# Reviewing a minibinder against a ketosteroid isomerase-like protein

This site asks a small helical binder to meet several kinds of chemistry at once. The target, a ketosteroid isomerase-like protein from Actinomycetes, presents a proline-rich loop with few polar side chains, positively charged arginines nearby, and a largely hydrophobic helix near its C-terminus. All structures and binding effects described here are computed, and none is measured experimentally.

Target sequence: MNATGIVEKALRAGREQDGEALAALMAPDGWIEWPFRPPGAPARMTGRARIREFLAGANGLIRFDEYRNVVIHETTDPEVVIAEYDVEGTVVASGAPFRQTVIAVFRVRDGLIESYRDYINPLPLIEVLNAT

Starting binder, 73 residues: NDEEFDAREFVRAHLAAGRSPKDVFKTAAKYAKMFGVSEEEMVSALESDDPTPDEREVLALARERLRELRARQ

Predicted starting complex, target first:
């Protein structure tokens, strides 16, 4: 399966909030990066096992209702694929709408994601956390 | 270490934004749990040489939470 197919599976796993499926797509020593993040949040997380545990805890905070405007860009490097998408969601604790606009840069090697640079917008997340 | 939750950075930023110490502690504790930071690690991270009154209050809340946890063991 080429890099585009792996990224399509990753987006599907993310949309379904299937943390086991997303973690299974990561290389054992692969990592996620967050270039933009709330103050104090980690800039990256390395290792499939650590990522699996994190997703199991994090996926309950916001319900993803829909991904919109999904675009997948192949690049001149066949290992590198870029995805753009918007999230329509709901904050579980309050019922408030949650919206995200995302660019994600993936490097895929040997059918697994080696790196996942997740350019989220931190402002909606900061607002959710501050509304405790 | 950029792979760990930085409780001190979180607390300082949110107090500077005008949030109350109680609200900041409550949110910081949720983040710490999400990223695998123990109550002991959180107390250690929040200790400083010259805390503001608000920082001192957040630290006191973290210490009380740690005492409660230890009392249940």
């Amino acid at each position: 399966m080429n890099a585009t197919g792996i990224v399509e599976k990753a987006l599907r796993a993310g949309r379904e909030q299937d943390g086991e499926a997303l973690a299974a797509l990561m290389a054992p020593d692969g990592w996620i990066e967050w270039p933009f993040r709330p103050p104090g949040a980690p800039a990256r997380m390395t290792g499939r096992a650590r990522i699996r545990e994190f997703l199991a805890g994090a996926n309950g905070l916001i319900r993803f209702d829909e991904y919109r405007n999904v675009v997948i860009h192949e690049t001149t490097d066949p290992e590198v694929v870029i995805a753009e998408y918007d999230v329509e969601g709901t904050v579980v604790a309050s019922g408030a709408p949650f919206r995200q606009t995302v660019i994600a840069v993936f490097r895929v090697r040997d059918g697994l994601i080696e790196s996942y640079r997740d350019y989220i917008n931190p402002l909606p997340l900061i607002e959710v956390l501050n509304a405790t | 270490n950029d792979e760990e939750f930085d409780a001190r950075e979180f607390v300082r930023a949110h107090l500077a934004a005008g949030r109350s110490p109680k609200d900041v502690f409550k949110t910081a504790a949720k983040y710490a749990k999400m990223f695998g930071v123990s109550e002991e690690e959180m107390v250690s991270a929040l200790e400083s040489d010259d805390p503001t009154p608000d920082e001192r209050e957040v630290l006191a809340l973290a210490r009380e939470r740690l005492r409660e946890l230890r009392a249940r063991q």

Each mutant is made from the template, meaning the best design so far. Edits always refer to the binder.

## Asp6Thr + Phe10Ser + Lys30Leu

This mutant is predicted to lose a great deal of affinity. In the template, Asp6 makes a backbone hydrogen bond with target Gly40, Phe10 grazes the same loop, and Lys30 brushes target Thr132. The mutant cannot be placed reliably on the target, so contacts do not reveal which edit is responsible.

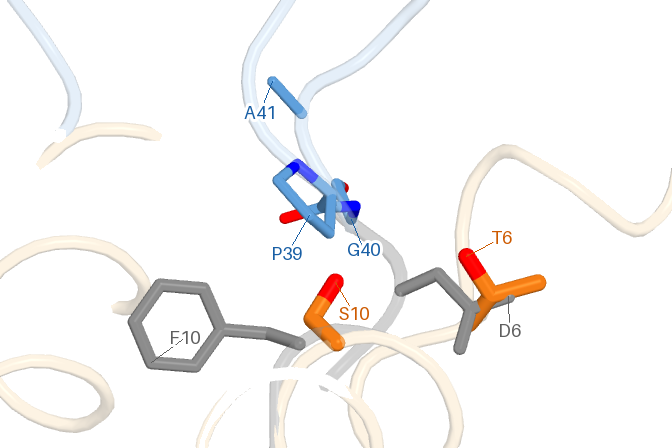
Phe10Ser and Asp6Thr are laid onto the template's pose, with old side chains gray, new ones orange, and target Pro39, Gly40 and Ala41 blue. These views use one predicted model apiece and draw its polar contacts as dashes; some don't hold up in repeat predictions, and the text doesn't count them.

## Glu3Tyr + Asp6Ser

Compared with the template, this mutant shows a predicted loss of affinity. Glu3, in the binder's N-terminal loop, forms salt bridges with target Arg44 and Arg50 and a hydrogen bond to target Thr46, whereas tyrosine only rests against Arg44. Ser6 keeps the backbone bond to target Gly40 without the packing, and binder Asp2 loses its bonds to Arg44. Lost charge pairing is a plausible cause, though the edits are not separated.

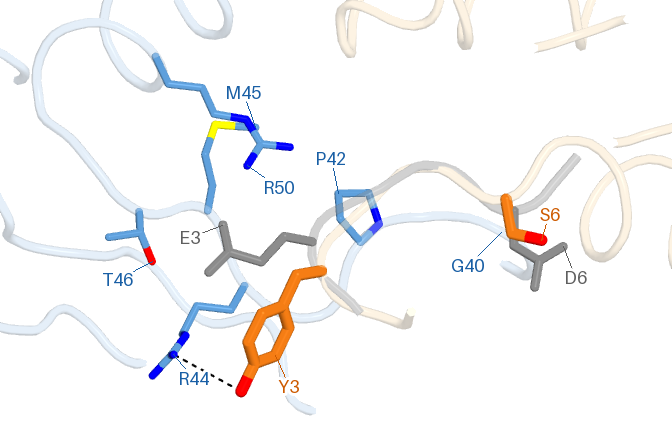
Glu3Tyr and Asp6Ser appear with target Gly40, Arg44, Thr46 and Arg50.

## Glu3Asp + Asp6Leu + Asp23Glu

The modelled interface for this mutant is likely far worse than the template's. No dependable bound arrangement emerges. Aspartate keeps the charge at position 3 but may be too short to reach the target arginines, while leucine changes the chemistry beside target Gly40. Binder Asp23 has no stable contact to lose. Any of these edits could contribute.

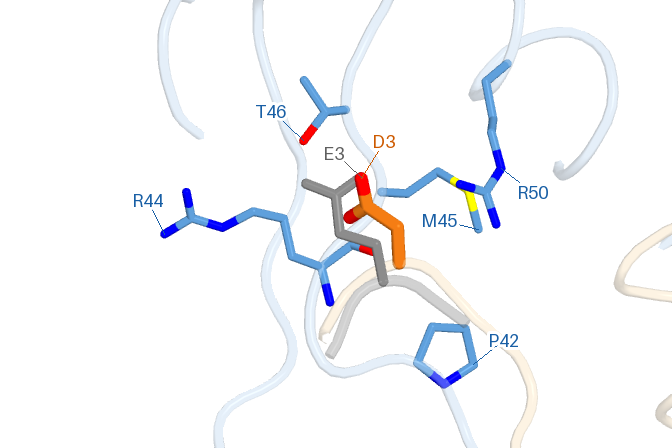
Glu3Asp is shown near target Arg44, Thr46 and Arg50.

## Ala45Gly

Ala45Gly seems neutral for predicted binding, and the template stays. This position in the binder's third helix makes no lasting target contact with either residue. Elsewhere, binder Met34 gains packing against target Ala58 and binder Arg19 loses its hydrogen bonds to target Asn130, with no evident net effect.

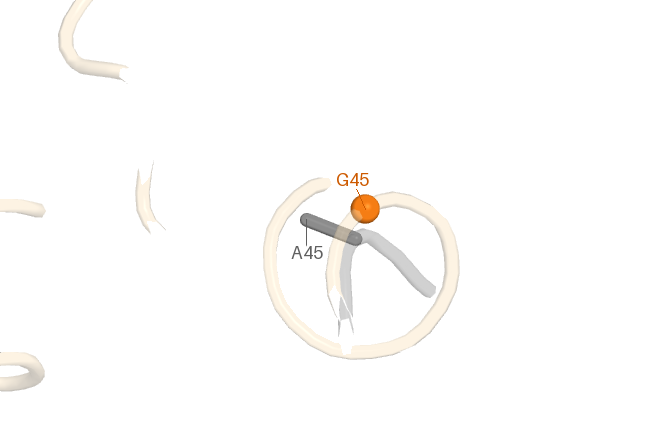
Ala45Gly is shown with no target residue close enough to draw.

## Thr27Asp

The Thr27Asp mutant is expected to keep about the same affinity. Thr27, in the second helix, lies against target Leu129 and hydrogen-bonds to its backbone. Aspartate only skims target Leu129, Asn130 and Thr132, which suggests that the threonine's contacts contribute little. The edit is not kept.

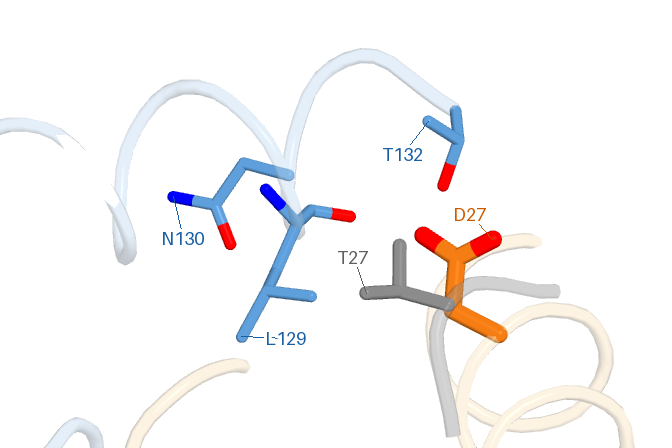
Thr27Asp appears beside target Leu129, Asn130 and Thr132.

## Met34Val

Against the template, Met34Val shows essentially no change in computed affinity. Binder Met34, in the second helix, touches target Phe54 and Leu61. The shorter valine keeps Phe54 and meets target Gly57 instead of Leu61. Either hydrophobic side chain apparently serves, and methionine stays.

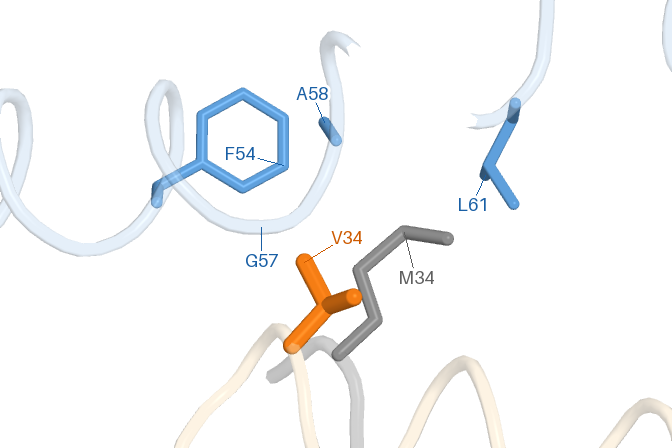
Met34Val is shown with target Phe54, Gly57, Ala58 and Leu61.

## Glu9Trp + Phe35Tyr

The predicted interface for this pair is likely worse than the template's. Trp9 still covers target Pro39 and Gly40, and Tyr35 still sits against target Pro42, Met45 and Phe54, so their contacts do not explain the decline. Binder Arg19 and Met34 each shed some contact. Burying tyrosine's hydroxyl in a nonpolar patch could be costly, but so could tryptophan's bulk.

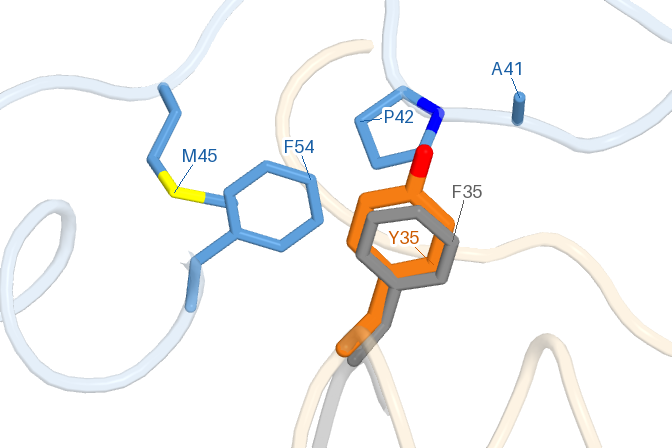
Phe35Tyr appears among target Ala41, Pro42, Met45 and Phe54.

## Glu3Ala

Glu3Ala seems to hurt predicted binding severely. Alanine removes the carboxylate that pairs with target Arg44 and Arg50 and bonds to target Thr46, and the binder no longer settles into a convincing position. Because the edit stands alone, it points to this loop glutamate as an anchor, probably through its charge and reach.

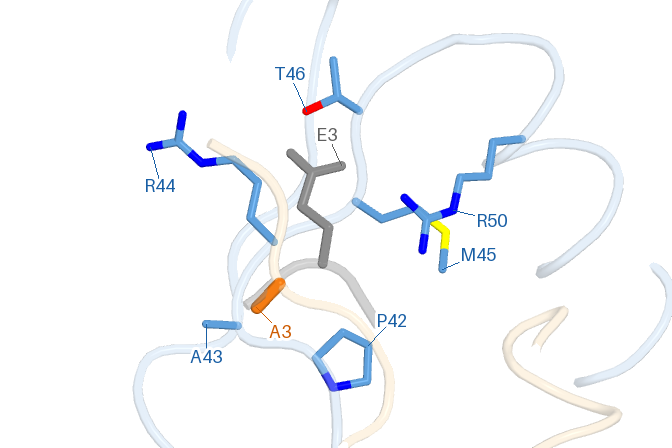
Glu3Ala is shown with target Arg44, Thr46 and Arg50.

## Thr27Ile + Asp54Ser

This mutant roughly keeps its predicted affinity and is not carried forward. Ile27 stays against target Leu129 but lacks the hydroxyl to bond with its backbone. Binder position 54, in the fourth helix, has no persistent contact before or after. Other contacts lapse without apparent cost, including the hydrogen bond from binder His14 to target Asn130.

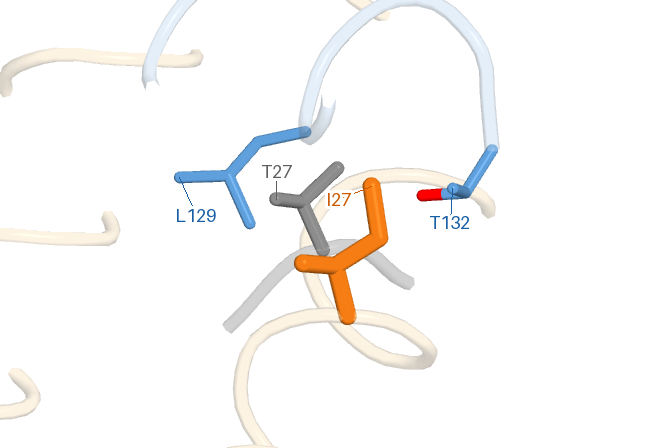
Thr27Ile appears beside target Leu129 and Thr132.

## Phe5Trp + Lys26Tyr + Lys30His

Relative to the template, this mutant shows a loss of modelled affinity. Phe5, in the binder's N-terminal loop, lies against target Gly40, and the larger tryptophan also reaches target Pro42. In the second helix, both lysines graze target Thr132, while their replacements hold no stable contact.

Elsewhere, binder Asp2 loses its salt bridge to target Arg44, binder Arg19 loses a hydrogen bond to target Asn130, and binder Thr27 stops packing against target Leu129. These scattered losses may outweigh the added aromatic surface, but no single edit can be blamed.

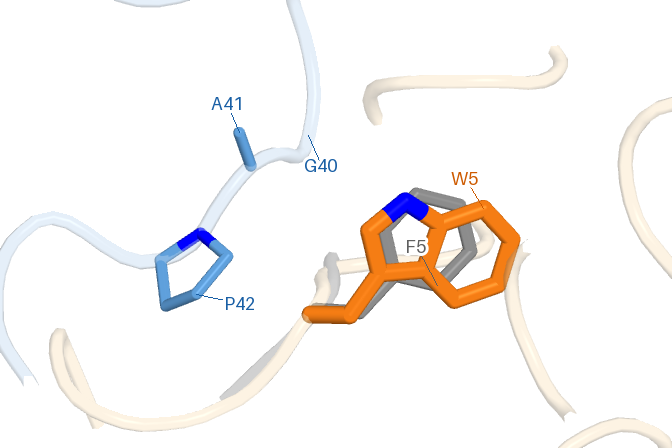
Phe5Trp is shown with target Gly40, Ala41 and Pro42.

## Asp23Ser + Thr27Ile

The computed interface for this mutant is likely far better than the template's, and the mutant becomes the new template. Where Asp23 has no stable partner, Ser23 hydrogen-bonds to target Asn130, while binder His14 and Arg19 give up their bonds to it. Position 27 shifts from target Leu129 to Ile126 and Asn130. At the target's loop, binder Phe5 gains Ala41 and Pro42, and binder Phe10 gains Pro38.

Thr27Ile is neutral alongside Asp54Ser, so the gain probably needs Ser23, alone or in cooperation with isoleucine. The two sit one turn apart on the second helix, where a small, uncharged hydrogen-bonding partner may let the neighbouring hydrophobic surfaces seat better.

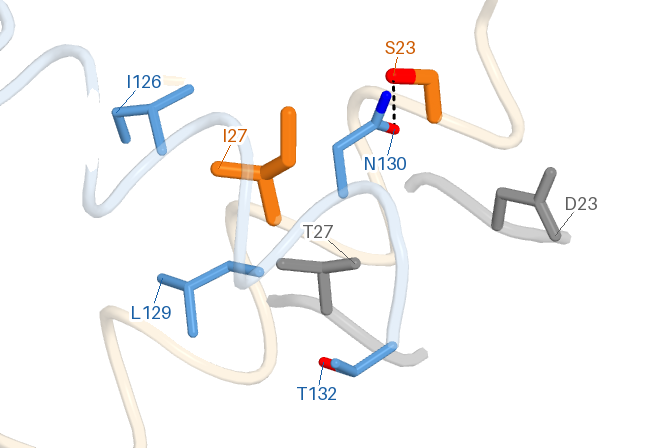
Thr27Ile and Asp23Ser appear with target Ile126, Leu129, Asn130 and Thr132.

## Arg19Tyr

Arg19Tyr seems to help predicted binding, and it joins the template. Arg19, in the loop between the binder's first two helices, now forms a salt bridge with target Glu127. Tyrosine gives that up and lies against target Asn130, while binder Phe5 loses its packing against target Gly40. Salt bridges open to water are often worth little, so a ring resting on the target's helix may be the more useful contact.

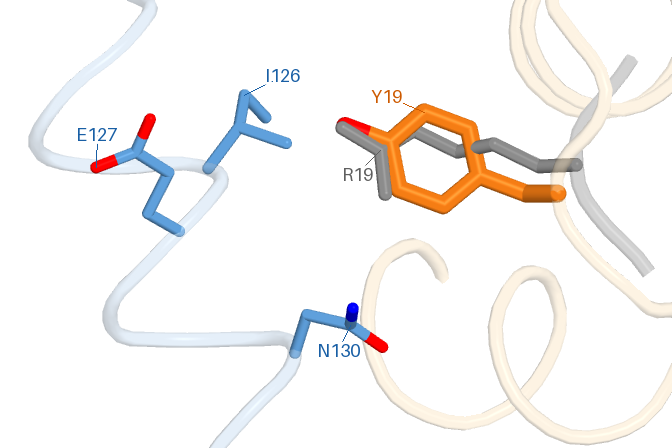
Arg19Tyr is shown beside target Ile126, Glu127 and Asn130.

## Asp2Pro

The Asp2Pro mutant is predicted to keep about the same affinity, so aspartate stays. Proline loses the packing against target Ala43 and Arg44 but retains backbone hydrogen bonding with both. This position seems to work mainly through its main chain, in contrast to the neighbouring binder Glu3.

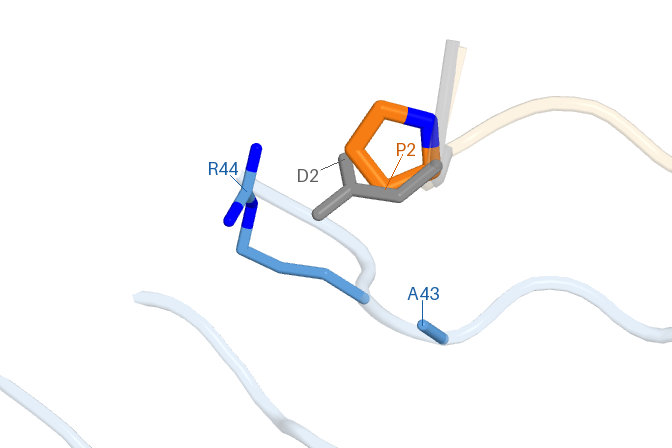
Asp2Pro appears with target Ala43 and Arg44.

## Phe35Met

Compared with the template, Phe35Met shows no clear change in expected affinity and is not kept. Phe35, in the second helix, sits against target Trp34, Pro42, Met45 and Phe54, of which methionine retains Trp34 and Pro42. Binder Phe5 regains target Gly40, and binder Glu3 loses a bond to the backbone of target Thr46. A flexible nonpolar side chain apparently suits this greasy patch about as well as a ring.

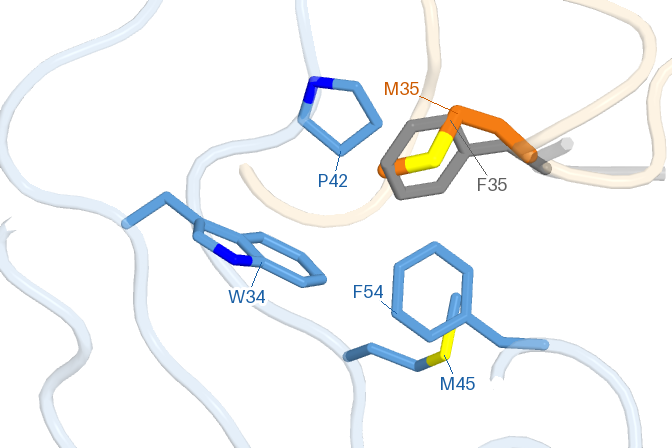
Phe35Met is shown among target Trp34, Pro42, Met45 and Phe54.

## Glu9Ala

The modelled interface for Glu9Ala is likely on a par with the template's, and the template stays. Glu9, in the first helix, rests on target Pro39 and Gly40, which alanine hardly reaches. The glutamate has no charged partner on the target, which may be why removing it costs so little.

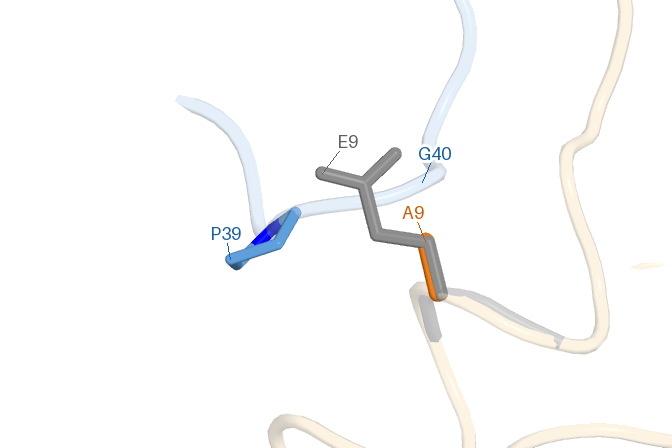
Glu9Ala appears beside target Pro39 and Gly40.

## Glu9Arg + His14Met + Lys30Gly

This combination seems to improve predicted binding, and all three edits enter the template. Arg9 covers target Pro39 and Gly40 as glutamate does. Further along the first helix, His14 touches target Pro38, whereas Met14 reaches target Ile126. Gly30 gives up the lysine's hydrogen bonds to target Leu129 and Thr132 and only skims Leu129.

Around them, binder Phe10 gains target Ala41, binder Lys26 bonds to the backbone of target Thr132, and binder Tyr19 meets target Ile126 as binder Tyr31 leaves it. Better nonpolar cover of Ile126 is a plausible explanation, although no edit is isolated.

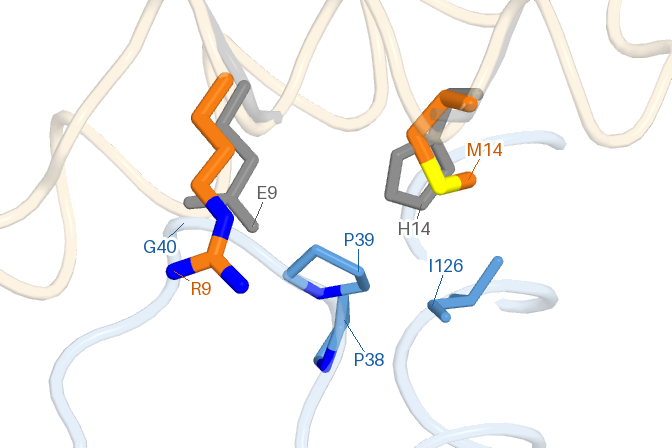
Glu9Arg and His14Met are shown with target Pro38, Pro39, Gly40 and Ile126.

## Phe5Lys + Tyr19Phe + Tyr31Lys

This mutant is expected to lose much of its affinity. In the template, Phe5 lies on target Gly40 and Pro42, and Tyr19 on target Ile126. Tyr31, in the second helix, bridges the target's loop at Pro38 and Ala41 and its helix at Leu125 and Leu129. The mutant yields no trustworthy complex. Placing charged lysines against nonpolar surfaces seems a likelier cause than removing a hydroxyl at position 19, but the effects cannot be separated.

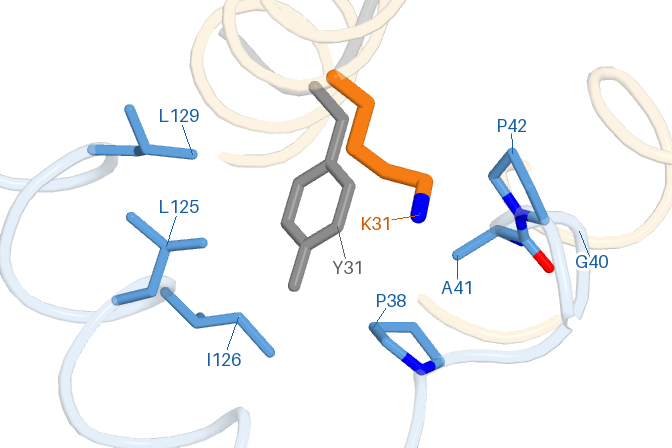
Tyr31Lys is laid onto the template's pose near target Pro38, Ala41, Leu125 and Leu129.

## The resulting design

The best design carries Glu9Arg + His14Met + Arg19Tyr + Asp23Ser + Thr27Ile + Lys30Gly. It is predicted to bind far better than the starting binder, and its interface is modelled with confidence.

Final binder: NDEEFDARRFVRAMLAAGYSPKSVFKIAAGYAKMFGVSEEEMVSALESDDPTPDEREVLALARERLRELRARQ

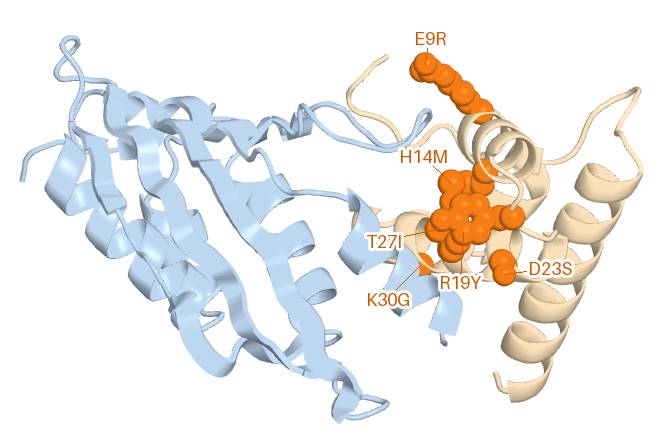
The final complex is shown with the target pale blue, the binder pale orange, and side chains that differ from the start as orange spheres.

## What this target wants from a binder

The predictions favor glutamate at binder position 3, where it pairs with target Arg44 and Arg50 and bonds to target Thr46. On either side, binder positions 2 and 6 hold the target through backbone hydrogen bonds. Position 2 tolerates proline, while every mutant that replaces Asp6 fares worse, though always in the company of other edits.

Over the target's proline-rich loop, the favored design keeps aromatic side chains at binder positions 5, 10 and 31, with Tyr31 also reaching the C-terminal helix. Binder positions 34 and 35 each accept more than one hydrophobic residue, and position 9 appears not to need an acid. Along the target's helix, the predictions favor serine at 23 bonding to target Asn130, together with binder Ile27, Met14 and Tyr19 around target Ile126. Of these, only Tyr19 is shown to help as a single edit.

The clearest thing to avoid is replacing binder Glu3. On the weaker evidence of combined edits, the predictions also discourage lysine at 5 and 31, a small polar residue at 10, and a hydroxyl on the ring at 35.